# Mutating a nanobody against a colicin D immunity protein domain

The target is a colicin D immunity protein domain-containing protein from Microbacterium, possibly just one domain of it.

Target sequence: MSDSVSAYNASLVAEIACQYDRRGSGEADLVEFESFVASRVGLFERDGSGVRDATSALVAELEHIRYTSDIEHQEIARAVDGYLVTFARPQTRNGRETALR

Starting nanobody: QVQLQESGGGLVQAGGSLRLSCAASGNISNFLGSGWYRQAPGKEREFVAGIFYNGYTFYADSVKGRFTISRDNAKNTVYLQMNSLKPEDTAVYYCAVRAYSDSDSSRINEYWGQGTQVTVSS

A model of the two together, with the target as the first chain:
Amino acid sequence: MSDSVSAYNASLVAEIACQYDRRGSGEADLVEFESFVASRVGLFERDGSGVRDATSALVAELEHIRYTSDIEHQEIARAVDGYLVTFARPQTRNGRETALR
Amino acid sequence: QVQLQESGGGLVQAGGSLRLSCAASGNISNFLGSGWYRQAPGKEREFVAGIFYNGYTFYADSVKGRFTISRDNAKNTVYLQMNSLKPEDTAVYYCAVRAYSDSDSSRINEYWGQGTQVTVSS
Repeated sequence: MSDSVSAYNASLVAEIACQYDRRGSGEADLVEFESFVASRVGLFERDGSGVRDATSALVAELEHIRYTSDIEHQEIARAVDGYLVTFARPQTRNGRETALR
Repeated sequence: QVQLQESGGGLVQAGGSLRLSCAASGNISNFLGSGWYRQAPGKEREFVAGIFYNGYTFYADSVKGRFTISRDNAKNTVYLQMNSLKPEDTAVYYCAVRAYSDSDSSRINEYWGQGTQVTVSS
């Protein structure tokens, strides 16, 4: 299983999803979430899936949102949803329905 | 309804190049991201390359440096440029596109193409 998300890495993605669901809506809460994700980037193993680099990219996008405009929940959600739909196991997607077409 | 059509596959010698395209037949509003996946006979489907709505790209380790994903937003088309191809890259390549539902932004639609065969001969 050379390029699939490993079970270990999937658990880290699940932690990120859980932290996202528990976060508050303020600017300080976004900074806490960003710091949480950033602290996890180095824990990802290179399992061939690209998830480590994608997690680093999520951190960069959250930082970009924070510095370049008023914090908009839709922009934050779009960044996180794109990441989770790509890498999270189905049971970790926090109840978001994915319709296969 | 959105349908995806992959094209650009074929037979190529090792060291060669191919460019895959994934064109959407309908409107894709609220684009979240897209990716290329591949499946060789007897193996599980595996991730190859992805691109987020904001243009960030990421790759499986096995293709990094050789493959490049890109998107033309105006055409709703995602590309995979494959250089320095190896026999190990032989597979059916699938495109996936993810976007919020037009009618319910709490839902995410995931569209898949039917795949295009890439065969790399030694």

All structures and binding effects here are computed predictions, not experimental findings. Residues are numbered sequentially along each chain, without an antibody numbering scheme.

The site centers on two helical stretches of the target, roughly Asp53 to Ile65 and Glu75 to Phe87. The nanobody's CDR2 spans both, while CDR1 and CDR3 meet the second around Arg78 and Asp81. A loop and the target's C-terminal strand flank the site.

## Y56F

Binder Tyr56, in CDR2, rests against target Ala57, Ala60 and Glu61, and Y56F removes its hydroxyl. Against the starting design, the variant is predicted to bind tighter, and it becomes the running best. Phe56 keeps the Ala57 contact, and a less polar ring may better suit that methyl side chain.

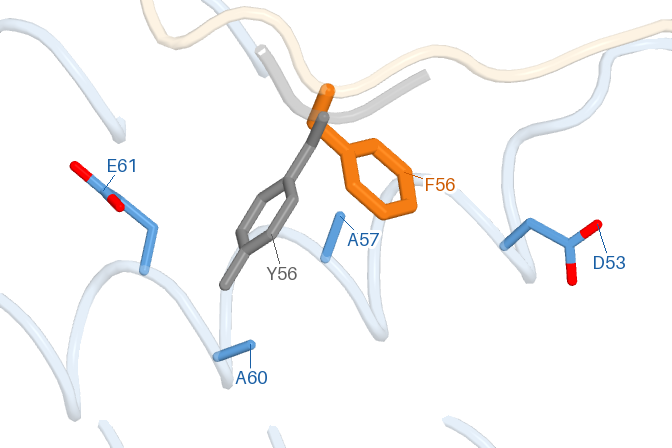
Y56F, with the old side chain gray, the new one orange, and target residues including Ala57, Ala60 and Glu61 blue. These views use one predicted model apiece and draw its polar contacts as dashes; the text goes by what most predictions agree on, which may be fewer bonds.

## L32A

Binder Leu32, in CDR1, lies against target Arg78 and Gly82. Shortening it to alanine likely disfavors complex formation strongly. The variant cannot be placed reliably on the target, perhaps because alanine is too short to cover this patch.

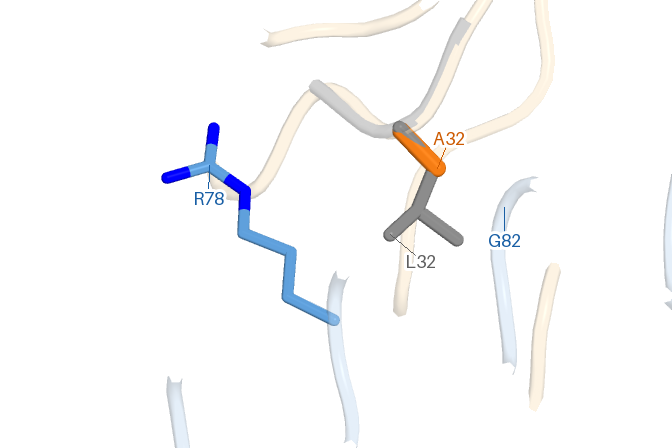
L32A overlaid on the earlier pose, beside target Arg78 and Gly82.

## E110R

The charge is reversed at binder Glu110, a CDR3 residue that grazes target Met1. The predicted outcome is a large decline, with no dependable binding geometry. So slight a contact does not explain the loss.

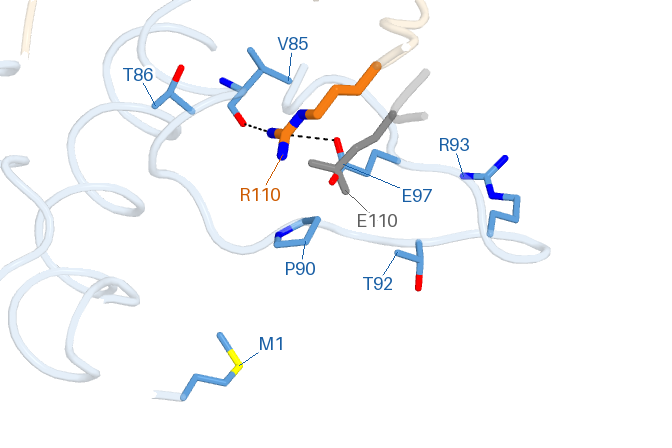
E110R near target Met1, Val85, Arg93 and Glu97.

## Y53L

Binder Tyr53, in CDR2, hydrogen-bonds to target Glu61 and leans on Arg78 and Ala79. With leucine here, predicted binding is far weaker than for the running best. No convincing complex emerges, which suggests that the ring, its hydroxyl or both help span the helices.

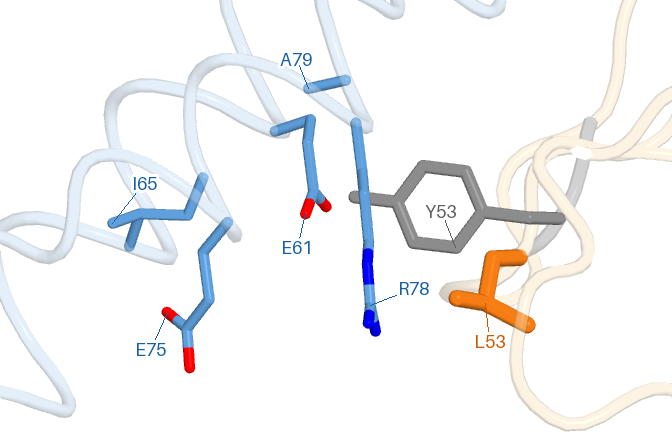
Y53L near target Glu61, Arg78 and Ala79.

## G33V and I108V

Binder Gly33 has no steady target contact, while binder Ile108 touches target Asp81 and Val85. Changing both to valine likely disfavors complex formation. Val33 brushes target Gly82, Val85 and Thr86. Val108 keeps Val85, loses Asp81 and forms backbone hydrogen bonds with target Glu97 and Ala99. The shorter side chain at 108 may cost packing, but the two effects cannot be separated.

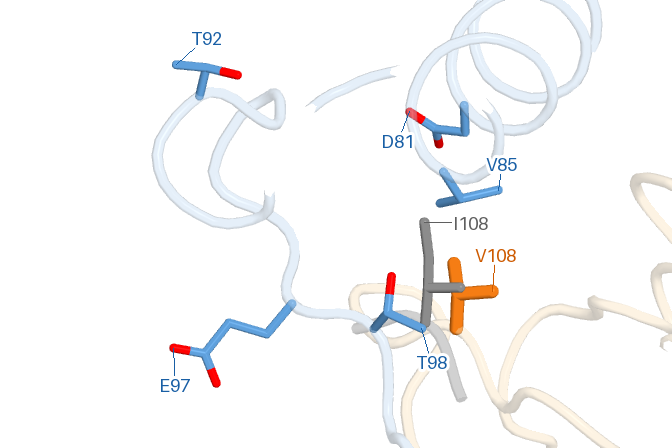
I108V near target Asp81, Val85 and Glu97.

## R98L

Leucine replaces binder Arg98, a CDR3 residue that sits against target Val85. The expected result is a steep decline in binding. The variant's placement is uncertain, and leucine's branched shape may fit poorly at the base of this loop.

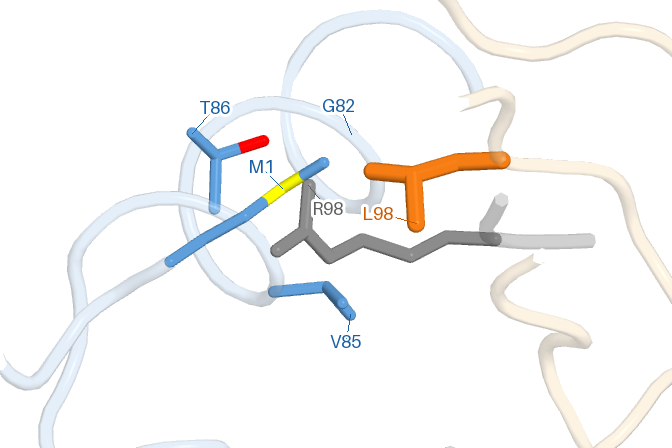
R98L near target Gly82, Val85 and Thr86.

## E110D

E110D keeps the charge of binder Glu110 but shortens the side chain that skims target Met1. Compared with the running best, the variant is predicted to bind far more weakly, and no reliable pose emerges. Since arginine also fares badly, glutamate's particular reach or its effect on the loop may matter.

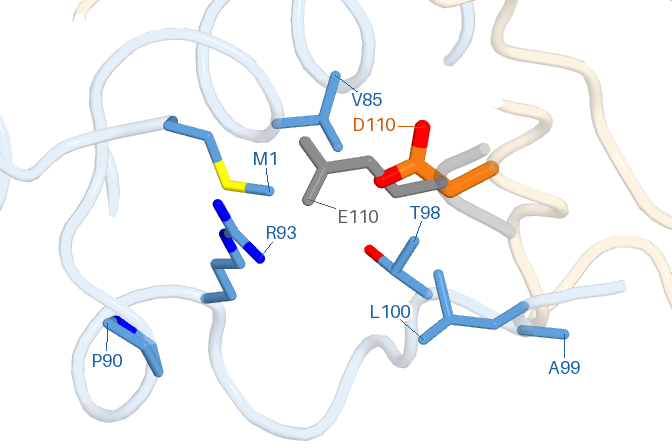
E110D near target Met1, Val85 and Thr98.

## L32F

L32F enlarges binder Leu32 where it meets target Arg78 and Gly82. This likely hinders complex formation greatly, leaving the binding mode unresolved. With both alanine and phenylalanine disfavored, the space appears to suit something of leucine's size and shape.

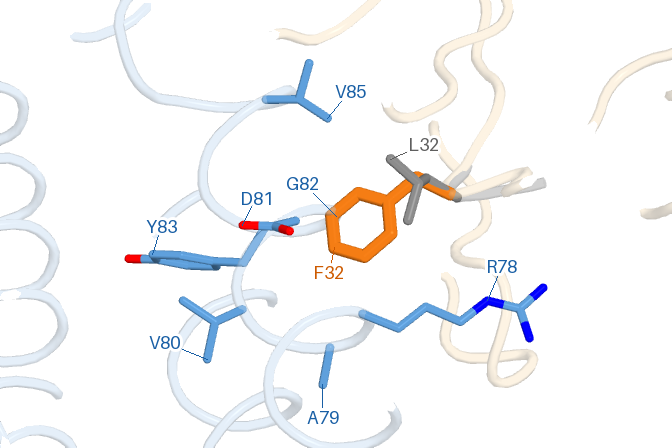
L32F overlaid on the earlier pose, beside target Arg78, Asp81 and Gly82.

## F52L and R107Y

Binder Phe52, which touches target Ala54 and Tyr83, becomes leucine, and binder Arg107, which has no steady partner, becomes tyrosine. The computed outcome is a large decline. Leu52 contacts target Gly82 instead, and Tyr107 just reaches target Leu100. Lost aromatic packing is a plausible cause, though neither mutation is tested alone.

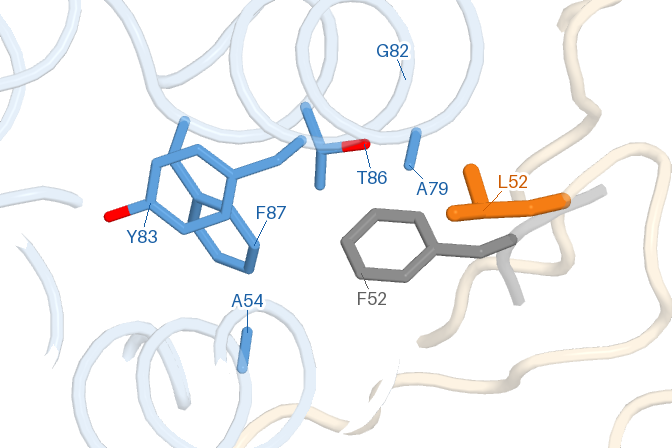
F52L near target Ala54, Gly82 and Tyr83.

## F31W

Binder Phe31 hydrogen-bonds to target Arg78 through its backbone. The tryptophan variant and the running best are predicted to bind about equally, so the mutation is not kept. The bond persists, as it needs no particular side chain. New CDR3 contacts with target Glu97 and Arg101 bring no evident benefit.

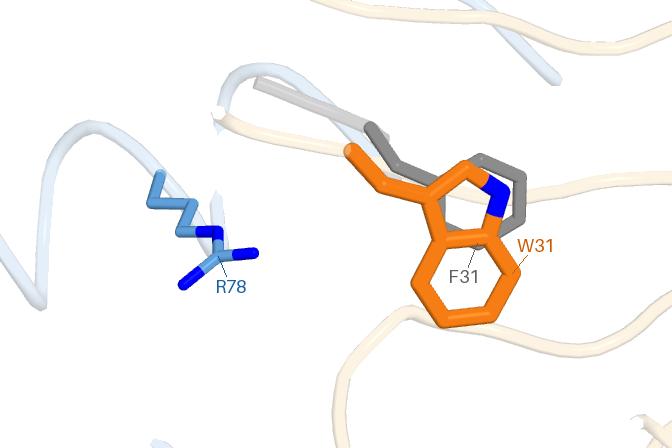
F31W beside target Arg78.

## F31I and G33V

Binder Phe31, with its backbone bond to target Arg78, becomes isoleucine, and the unengaged Gly33 becomes valine. The pair likely favors complex formation, and both join Y56F in the running best.

Ile31 keeps the bond, and Val33 settles against target Gly82, whose lack of a side chain leaves room. The pose shifts, moving binder Phe47 from target Ser49 to Thr86 and Phe87. The two beta-branched residues may reshape CDR1 and so change how the nanobody sits.

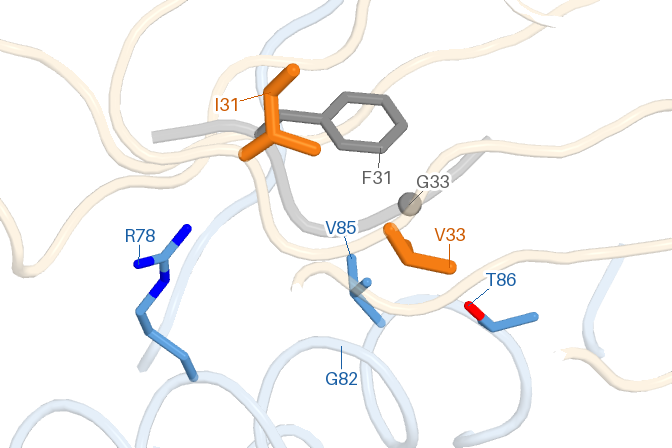
F31I and G33V near target Arg78, Gly82, Val85 and Thr86.

## I31F

Binder Ile31, backbone-bonded to target Arg78, reverts to phenylalanine while Val33 stays. The modelled outcome is a decline. Phe31 now only grazes Arg78, and binder Glu110 loses a backbone bond with target Arg101. Isoleucine therefore appears to contribute when Val33 is present, perhaps by positioning the backbone.

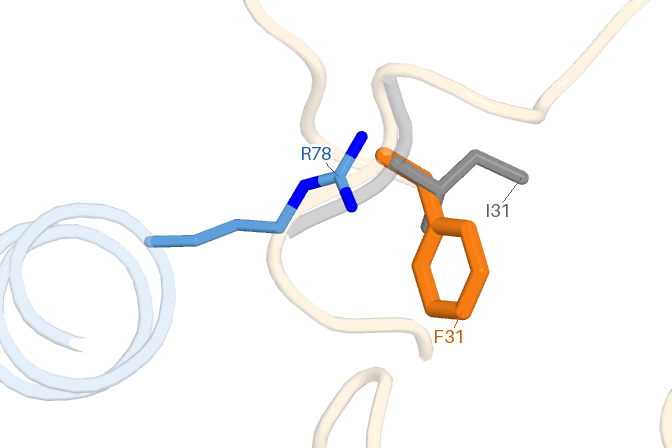
I31F beside target Arg78.

## R98P

Binder Arg98, still against target Val85, becomes proline. The variant is predicted to bind far tighter than the running best and takes its place. Pro98 keeps the Val85 contact, while binder Ser29 gains a backbone hydrogen bond to target Arg78 and binder Phe52 reaches target Leu58. Binder Tyr53 loses some contacts.

Leucine also removes the charge yet fares badly in an earlier background. Proline's advantage may therefore lie in its ring, which restricts the backbone and could hold CDR3 in a suitable shape.

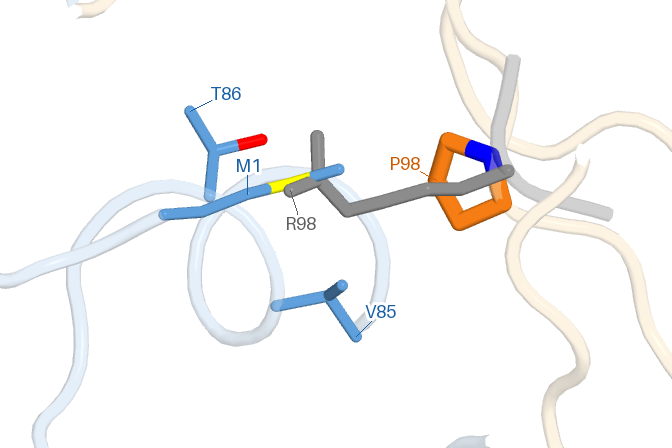
R98P near target Met1, Val85 and Thr86.

## I31W

Tryptophan replaces binder Ile31, whose backbone bonds to target Arg78. This likely leaves complex formation about unchanged, so isoleucine stays. Trp31 retains the bond, and contacts gained and lost elsewhere may offset each other. Bulk alone thus seems not to explain the I31F result.

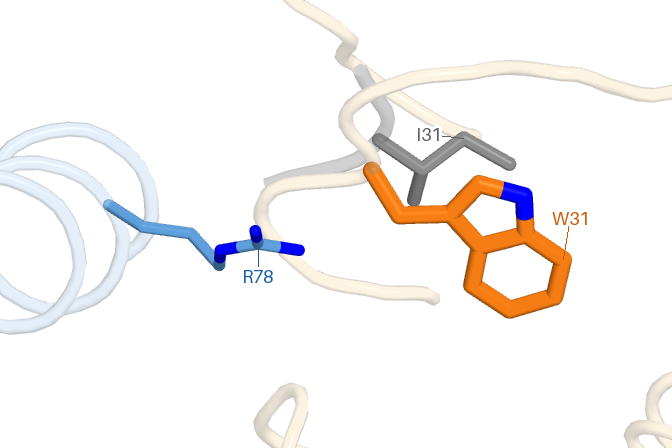
I31W beside target Arg78.

## R107I

Binder Arg107, which now forms a salt bridge with target Glu97, becomes isoleucine. The predicted outcome is essentially no change, and arginine stays. Ile107 has no steady target contact, suggesting that the bridge adds little, as is common when water competes for the charges.

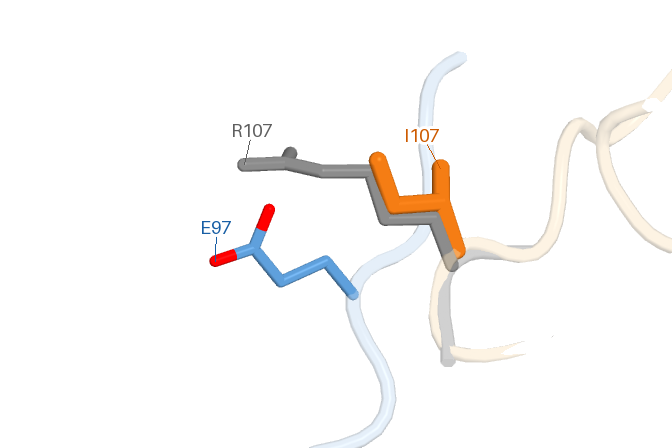
R107I beside target Glu97.

## F58I

Binder Phe58, in CDR2, nestles among target Asp53, Ala54, Ala57 and Phe87. The isoleucine variant is expected to bind far more weakly than the running best. Ile58 retains only Ala54, probably because it lacks the ring's reach across both helices.

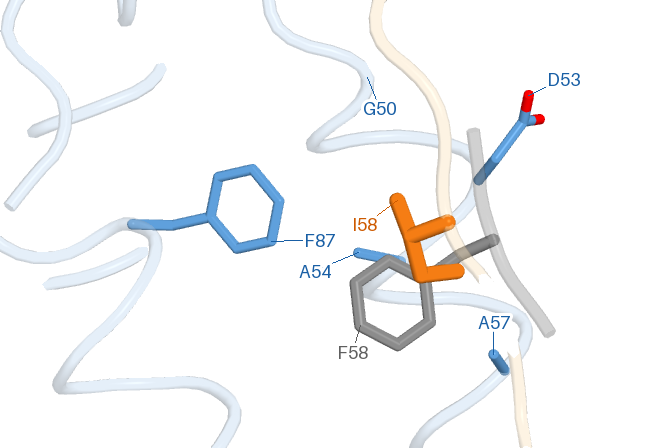
F58I near target Asp53, Ala54, Ala57 and Phe87.

## The resulting design

The overall best carries F31I, G33V, Y56F and R98P, and is predicted to bind far better than the starting nanobody.

Final sequence: QVQLQESGGGLVQAGGSLRLSCAASGNISNILVSGWYRQAPGKEREFVAGIFYNGFTFYADSVKGRFTISRDNAKNTVYLQMNSLKPEDTAVYYCAVPAYSDSDSSRINEYWGQGTQVTVSS

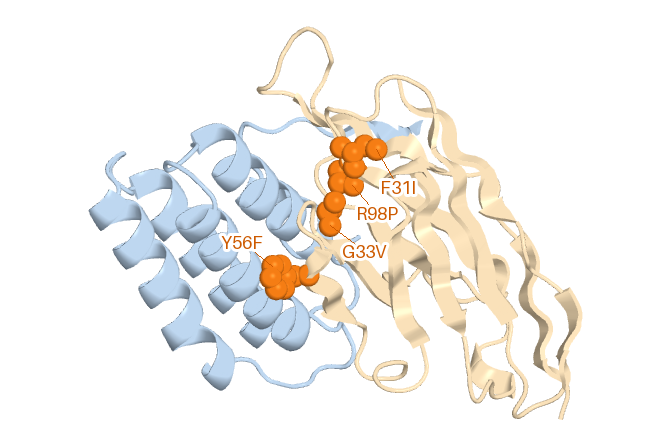
The whole final complex, with the target pale blue, the binder pale orange and the mutated side chains as orange spheres.

## What this target wants from a binder

The predictions favor an aromatic CDR2 across the target's helices: binder Tyr53 against target Arg78, Phe58 against target Phe87, phenylalanine over tyrosine at 56, and probably Phe52. In CDR1 they favor Leu32 and the Ile31–Val33 pair, which together cover target Gly82 and offer a backbone bond to Arg78. In CDR3 they favor Pro98 beside target Val85, and glutamate at 110.

Binder position 31 tolerates tryptophan, and the salt bridge from 107 appears dispensable. The predictions argue against swapping CDR2 rings for aliphatic side chains, resizing Leu32, pairing Phe31 with Val33, placing leucine at 98, and shortening Glu110 or reversing its charge.